Editing an antibody against a DUF1937 domain-containing protein

The starting design is an antibody Fv with heavy (HC) and light (LC) variable domains, each numbered sequentially. It grips its target, a DUF1937 domain-containing protein from metagenomes, mainly through CDR-H3. All structures and binding outcomes here come from computer prediction, not measurement.

Target: MLYWITYYTKKGLKMKIKFRDGLWYFAHPYTCKDEDGNYILGGEEANFRLCCYRAAQLIERGFVIYAPIAHTHPIHLSYPQFVGQSVHDMWYELDNAFIQSAGFTGIILAPLWETSKGCIAEKEMFEGLGREIRHFDYVLNLAQEKWND

Starting design: VH: QVQLVQSGGEVKKPGASVKVSCKASGYNLEFDSISWVRQAPGQGLEWMGWIYSLNSIAKYAQKVQGRVSMTIDTHTSTANMELRSLRSDDTAVYYCAKSKIISGDGPPKEPSMVWGQGTTVTVSS VL: DVVMTQSPLSLPVTLGQPASISCRSSQSLVDSDGNTFLSWFQQRPGQSPRRLIYKGSNRASGVPDRFSGSGSGTDFTLKISRVEAEDVGVYYCMQSTDNTYTFGGGTKVEIK

Predicted structure:
Amino acid sequence: MLYWITYYTKKGLKMKIKFRDGLWYFAHPYTCKDEDGNYILGGEEANFRLCCYRAAQLIERGFVIYAPIAHTHPIHLSYPQFVGQSVHDMWYELDNAFIQSAGFTGIILAPLWETSKGCIAEKEMFEGLGREIRHFDYVLNLAQEKWND
Amino acid sequence: QVQLVQSGGEVKKPGASVKVSCKASGYNLEFDSISWVRQAPGQGLEWMGWIYSLNSIAKYAQKVQGRVSMTIDTHTSTANMELRSLRSDDTAVYYCAKSKIISGDGPPKEPSMVWGQGTTVTVSS
Amino acid sequence: DVVMTQSPLSLPVTLGQPASISCRSSQSLVDSDGNTFLSWFQQRPGQSPRRLIYKGSNRASGVPDRFSGSGSGTDFTLKISRVEAEDVGVYYCMQSTDNTYTFGGGTKVEIK
Repeated sequence: MLYWITYYTKKGLKMKIKFRDGLWYFAHPYTCKDEDGNYILGGEEANFRLCCYRAAQLIERGFVIYAPIAHTHPIHLSYPQFVGQSVHDMWYELDNAFIQSAGFTGIILAPLWETSKGCIAEKEMFEGLGREIRHFDYVLNLAQEKWND
Repeated sequence: QVQLVQSGGEVKKPGASVKVSCKASGYNLEFDSISWVRQAPGQGLEWMGWIYSLNSIAKYAQKVQGRVSMTIDTHTSTANMELRSLRSDDTAVYYCAKSKIISGDGPPKEPSMVWGQGTTVTVSS
Repeated sequence: DVVMTQSPLSLPVTLGQPASISCRSSQSLVDSDGNTFLSWFQQRPGQSPRRLIYKGSNRASGVPDRFSGSGSGTDFTLKISRVEAEDVGVYYCMQSTDNTYTFGGGTKVEIK
């Protein structure tokens, strides 16, 4: 299904977006470590913000995306009872339920996905389902289709 | 490959402040940790703190807590360390060192630590 | 605070002979996943430091295989199997637990 969406920038410029067919799962790293293996203070918040920024770039290119980190991070922060390793496993299982039931066309892998156990696992799930595997930098370079006004 | 070039040496009086800069040539500080380490004359290495480029979160060694500020400007690829209320025992060579941050929880493939050439700060009355 | 103790403070060696430097921490540097938060650094006269060993036993890129790190828990050793003239300098261990760094006092390696 191809159609235009129009919005206005803060400077008043009219922008048009042509959405592509398909639903895409955007896998993005979340935890950060230094070279010594320490978890980086504020690293998860930094990856959340970067994920949201990159998701906006994909939407501007017309991708219909679901970004699990953009969904789960704010929920996690809003519920102080979520602590410990079992919570990490819960988020993993929630994401799996989406992957199995939502009919995703494929997965888009963020930069540095190969350093993330979560992203690697999600890629393997999509490969096992016979779905498409794409890389963020490649899809940003795709030419957008134009519509006649 | 990547080089860290530090600002020139300085002579200061007690009570003054000093700002040491550290510039990464030909490299964007996007996923990096910058550490500051000093070495008093004839002494060993002393860690002062680090700063993470992506979110500007810093952690300082207790000995200098309250007197030190660290910043990174990613547009200029420059890290700065400011040490205030200088004492004579702050006389040292100040080094910056850069390491990569892994944007995931997997093992790093290779260490990337790079050191600047050092900046001599002399505090004397 | 983690206290790092190196020995010896000075190590005169004969060219071609082995050298061994010890480092002890006041608490374990190994986490529950088996990660070791111990590095070894070399500082040649008049130069900036350079990392030789990371995660207890892994050589950094470009470091000769005559350097090796070993140990676990609180006790760590840097060995040089055959000392060369270019190995003169001061060697530091460093702990990196809890996003903090603490250097040992240093061991000066000299050719006698």

CDR-H3 pairs its backbone with target Thr31, Lys33 and Thr115, and hydrogen-bonds to target Glu35. CDR-H2 rests against target Ile40, Leu41 and Ala46, while the LC meets target Asp36 through Tyr39. Each variant is compared with the parent, the best design up to that point.

HC Leu54, in CDR-H2, lies against target Ala46. If HC p.Leu54Ile were the only difference from the parent, would predicted binding remain the same? No, it would increase, and this variant becomes the parent. Isoleucine still touches Ala46, and HC Tyr52 now reaches target Leu41. The branched side chain may settle the loop against this hydrophobic patch.

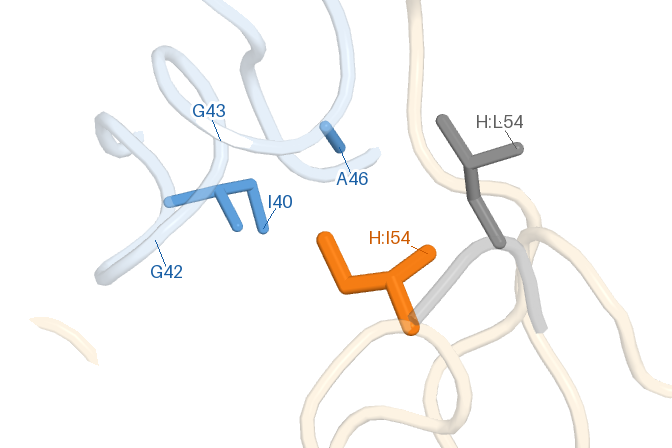
HC p.Leu54Ile near target Ile40, Gly42, Gly43 and Ala46, with the old side chain gray, the new one orange and target residues blue. Dashes in these pictures mark polar contacts in a single prediction; the discussion ignores those that don't recur across predictions.

The next variant is HC p.Ser103Asp + HC p.Gly104Ile + LC p.Phe37Val + LC p.Asn99Tyr. HC Ser103 touches target Asn47, Leu112 and Thr115, and HC Gly104 pairs with the target Thr31 backbone. LC Phe37 covers target Asp36 through Asn38, and LC Asn99 meets target Asn38 and Tyr39. How do these edits change predicted binding? They erode it severely, and the parent stays. No reliable pose emerges. Crowding at the CDR-H3 tip is plausible, but no single edit can be blamed.

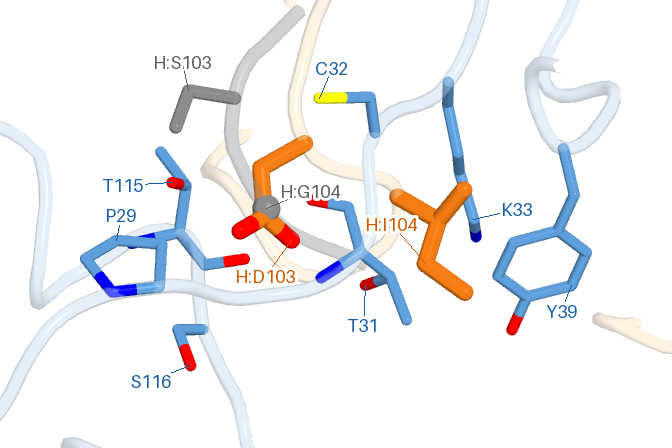
HC p.Ser103Asp + HC p.Gly104Ile, laid onto the parent's pose, near target Pro29, Thr31, Lys33 and Thr115.

LC Asn99, in CDR-L3, leans on target Asn38 and hydrogen-bonds to the target Tyr39 backbone. With LC p.Asn99Phe, would you expect a stronger or weaker binder? Weaker, by prediction, so the edit is dropped. The ring touches target Asn38, Tyr39 and Leu41 but cannot make the hydrogen bond. Its bulk may suit this loop poorly despite the added packing.

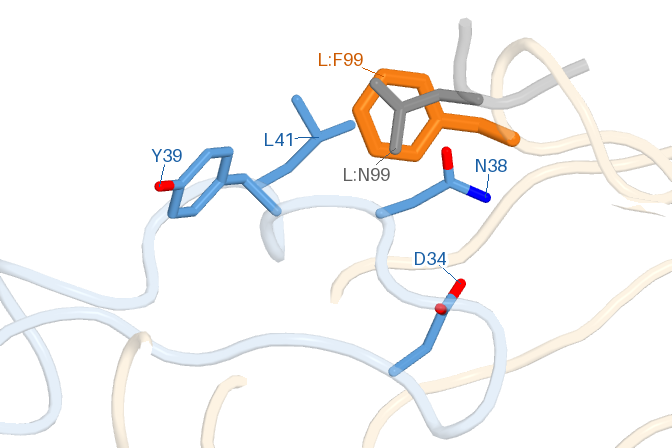
LC p.Asn99Phe beside target Asp34, Asn38, Tyr39 and Leu41.

HC Ser99, at the base of CDR-H3, touches target Glu35. Which way does predicted affinity move with HC p.Ser99Lys? Nowhere much, and the parent is kept. Lysine forms salt bridges with target Asp34 and Asp36, but HC Ser112 loses its side-chain hydrogen bond to Glu35. Gains and losses along this acidic stretch may cancel.

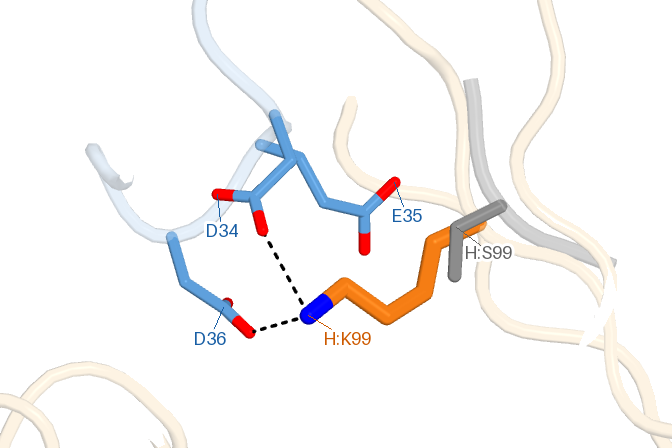
HC p.Ser99Lys with target Asp34, Glu35 and Asp36, the parent laid onto the variant's pose.

Consider HC p.Ile54Glu + HC p.Ile57Leu + HC p.Ile102Phe + HC p.Asp105Gly. In CDR-H2, Ile54 and Ile57 touch target Ala46 and Leu41, respectively. In CDR-H3, Ile102 pairs with the target Lys33 backbone, and Asp105 bonds to target Lys33, Thr115 and Lys117. If you were ordering this variant, should you expect better or worse binding? Far worse, the prediction says, and it is set aside. Its placement on the target is uncertain. Removing the Asp105 side chain or putting charge beside Ala46 could each hurt, but their effects cannot be separated.

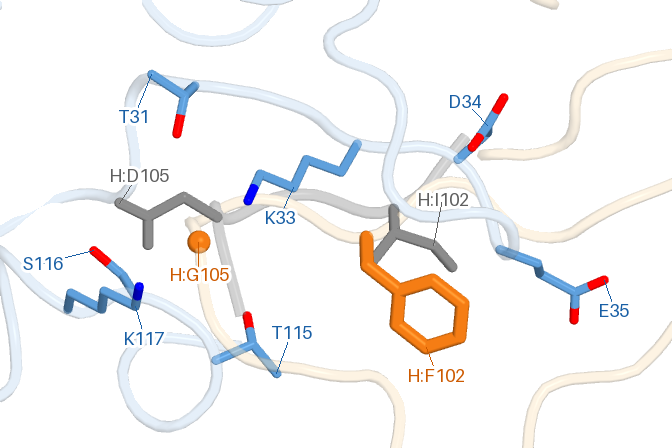
HC p.Asp105Gly + HC p.Ile102Phe near target Thr31, Lys33, Glu35, Thr115 and Lys117.

Now take HC p.Ile57Leu + HC p.Ser112Thr + HC p.Met113Glu + LC p.Asn99Gly. HC Ile57 rests on target Leu41, HC Ser112 bonds to target Glu35, HC Met113 only grazes it, and LC Asn99 meets target Asn38 and Tyr39. Would predicted binding remain the same? No, it would decrease steeply, so the parent stands. No convincing complex forms. A new glutamate near Glu35 might be repelled, although any of the edits could contribute.

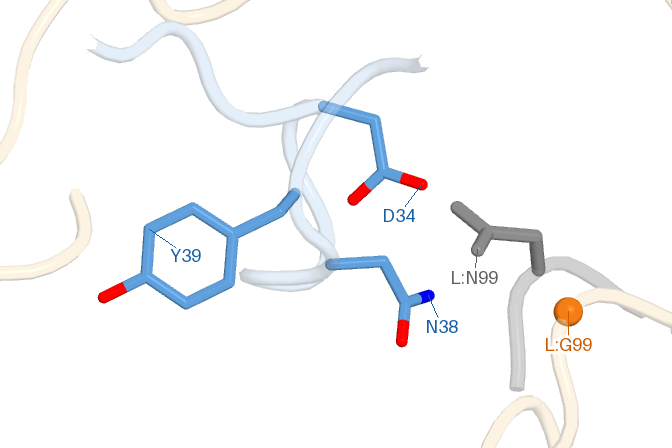
LC p.Asn99Gly, laid onto the parent's pose, beside target Asp34, Asn38 and Tyr39.

LC Ser96, in CDR-L3, sits against target Asp36 and bonds through its backbone to target Asn38. What does LC p.Ser96Asp do to predicted binding? It erodes it sharply, and the edit is discarded. The antibody has no dependable pose, probably because the new carboxylate faces the like charge of Asp36.

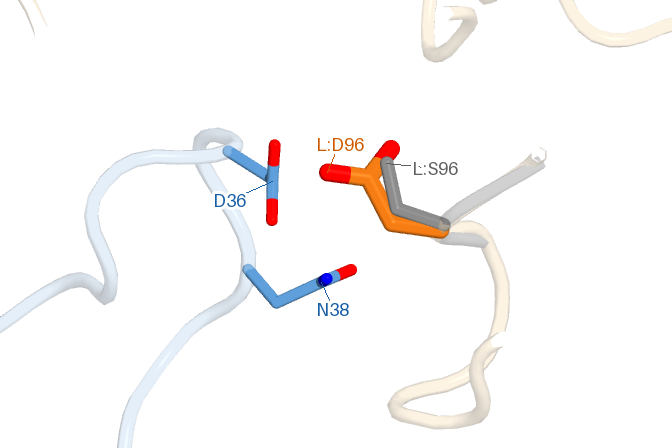
LC p.Ser96Asp, laid onto the parent's pose, beside target Asp36 and Asn38.

Another variant combines HC p.Tyr52Ser + HC p.Ser103Ile + HC p.Ser112Glu + LC p.Asn99Phe. HC Tyr52 covers target Ile40 and Leu41, and HC Ser103 touches target Asn47, Leu112 and Thr115. HC Ser112 holds target Glu35, and LC Asn99 meets target Asn38 and Tyr39. Would you call the result a stronger or weaker binder? Much weaker in the prediction, so nothing carries forward. The pose is unresolved. Lost aromatic packing and an acid facing Glu35 are both suspects, and the LC edit already fared poorly alone.

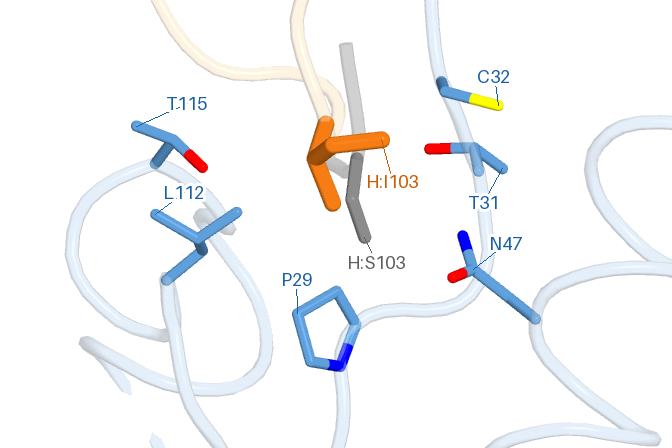
HC p.Ser103Ile near target Pro29, Thr31, Asn47, Leu112 and Thr115.

HC Gly106, in CDR-H3, pairs its backbone with that of target Thr115. In which direction does predicted affinity move with HC p.Gly106Ile? Upward, making this the new parent. Isoleucine keeps the backbone bond and lies across target Thr115, Ser116 and Lys117, likely covering surface that glycine left bare. Nearby bonds also rearrange, with HC Gly104 now pairing with target Lys33.

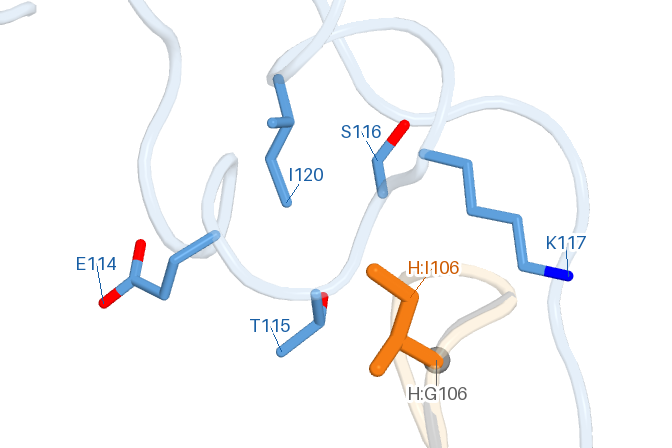
HC p.Gly106Ile near target Glu114, Thr115, Ser116, Lys117 and Ile120.

HC Gly104 bonds through its backbone to target Lys33 and Thr115. Would an order for HC p.Gly104Leu be expected to bring a better or worse binder? Far worse, as predicted binding collapses, and glycine stays. No trustworthy pose remains. This position probably lacks room for a large side chain or needs glycine's backbone flexibility, which also fits the earlier variant with isoleucine here.

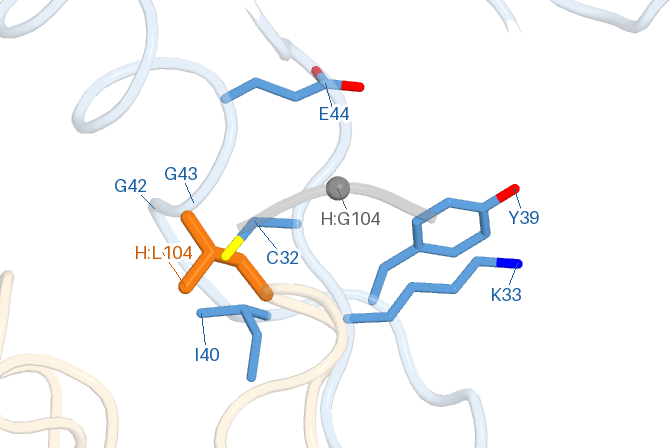
HC p.Gly104Leu, laid onto the parent's pose, among target Cys32, Lys33, Tyr39, Ile40 and Gly43.

Next comes HC p.Asn28Thr + HC p.Ser103Ile + LC p.Asp31Asn + LC p.Thr100Pro. HC Ser103 touches target Leu112 and bonds through its backbone to target Asn47. The other residues, in CDR-H1, CDR-L1 and CDR-L3, make no lasting target contact. With these differences, would predicted binding remain the same? No, it would increase, and all these edits enter the parent. HC Ile103 nestles against target Pro29 and Leu112, with a backbone bond to target Thr115. LC Tyr101 gains a hydrogen bond to target Asp34, while LC Asn99 loses its bond to target Tyr39. The hydrophobic packing may help, but credit belongs to the set, especially since Ile103 also appeared in a variant that fared badly.

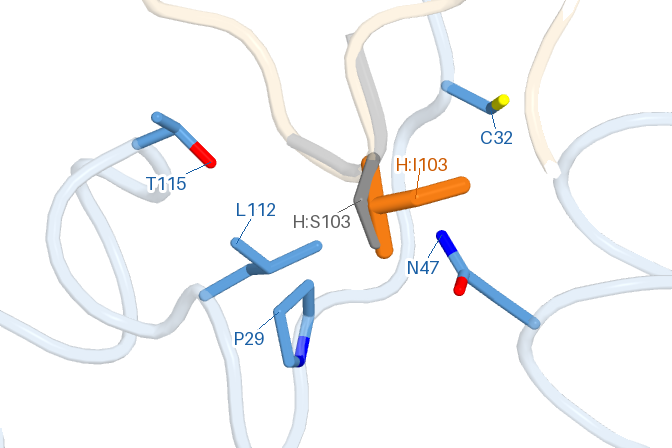
HC p.Ser103Ile among target Pro29, Cys32, Asn47, Leu112 and Thr115.

HC Ser112, in CDR-H3, holds target Glu35 with both backbone and side chain. How does HC p.Ser112Gln change modelled binding? It erodes it greatly, so serine is retained. Glutamine keeps only the backbone bond. HC Lys100 also loses its bond to Glu35, and HC Ile103 slips off target Pro29. The short hydroxyl side chain seems to fit best here, consistent with the variants carrying threonine or glutamate.

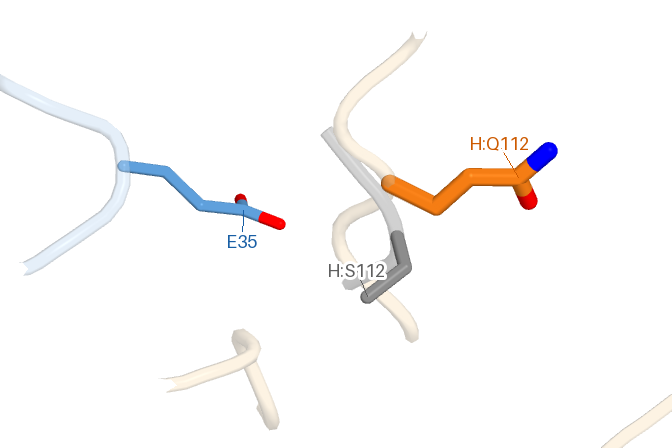
HC p.Ser112Gln beside target Glu35.

HC Glu30, in CDR-H1, has no persistent contact with the target. Would HC p.Glu30Lys give a stronger or weaker binder? Neither, since predicted binding is comparable, and the parent is unchanged. Lysine also stays clear of the target, which probably explains why reversing the charge matters little.

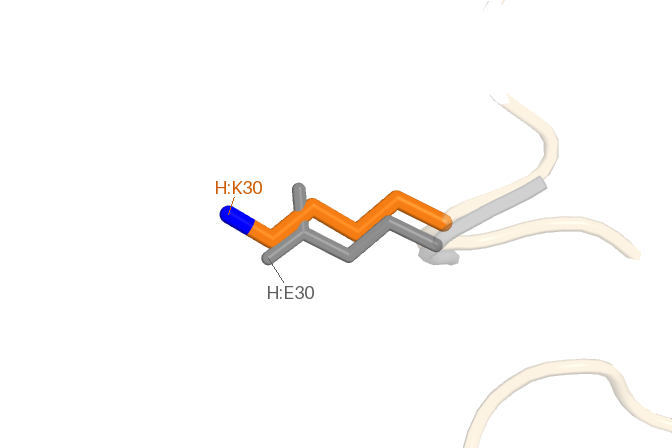
HC p.Glu30Lys, with no target residue close enough to draw.

In the current parent, LC Asn99 no longer touches the target consistently. Which way does predicted affinity move with LC p.Asn99Phe in this setting? Steeply downward, and the edit is again dropped. Phenylalanine makes no steady contact either, yet HC Tyr52, Ile101 and Gly104 lose contacts with target Leu41, Ile40 and Lys33, respectively. Local contacts do not explain this, though the ring may disturb the neighboring loops indirectly.

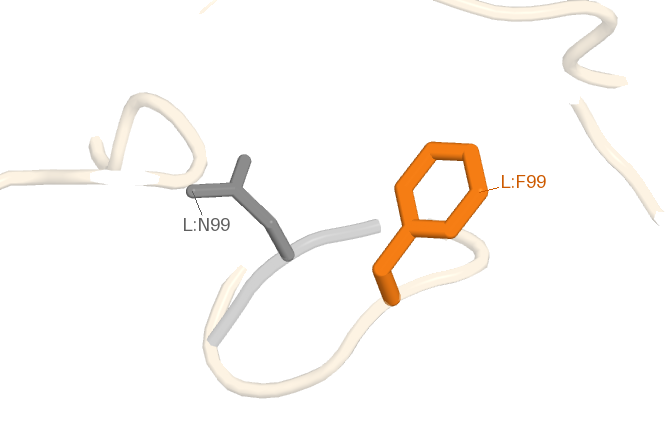
LC p.Asn99Phe, with the parent laid onto the variant's pose and no target residue close enough to draw.

The best design overall carries HC p.Asn28Thr + HC p.Leu54Ile + HC p.Ser103Ile + HC p.Gly106Ile + LC p.Asp31Asn + LC p.Thr100Pro. It is predicted to bind far better than the starting design, with moderate confidence in the modelled interface.

Final design: VH: QVQLVQSGGEVKKPGASVKVSCKASGYTLEFDSISWVRQAPGQGLEWMGWIYSINSIAKYAQKVQGRVSMTIDTHTSTANMELRSLRSDDTAVYYCAKSKIIIGDIPPKEPSMVWGQGTTVTVSS VL: DVVMTQSPLSLPVTLGQPASISCRSSQSLVNSDGNTFLSWFQQRPGQSPRRLIYKGSNRASGVPDRFSGSGSGTDFTLKISRVEAEDVGVYYCMQSTDNPYTFGGGTKVEIK

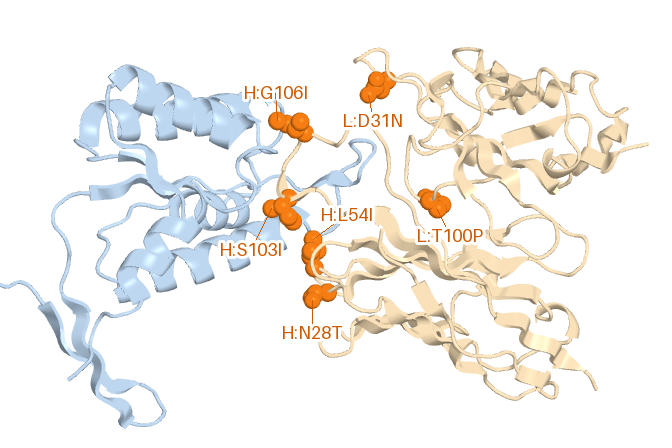
The whole final complex, with the target pale blue, the binder pale orange and side chains that differ from the start as orange spheres.

For this target, the predictions favor a CDR-H3 whose backbone pairs with target Thr31, Lys33 and Thr115. They favor glycine at HC 104, followed by Asp105 reaching target Lys117 and an isoleucine at HC 106 lying over Thr115 and Lys117. Isoleucine at HC 103 fits against target Pro29 and Leu112, though it is never tested alone. In CDR-H2, Tyr52 and Ile57 cover the target Ile40 and Leu41 patch, and isoleucine is preferred to leucine at HC 54, even though its Ala46 contact does not persist in the final model.

Along target Asp34 through Asp36, the predictions favor neutral hydrogen-bond donors: serine at HC 112 and LC 96, and tyrosine at LC 101. Added positive charge at HC 99 brings no net gain. They disfavor new acids facing this stretch, larger side chains at HC 104 or HC 112, and an aromatic ring at LC 99.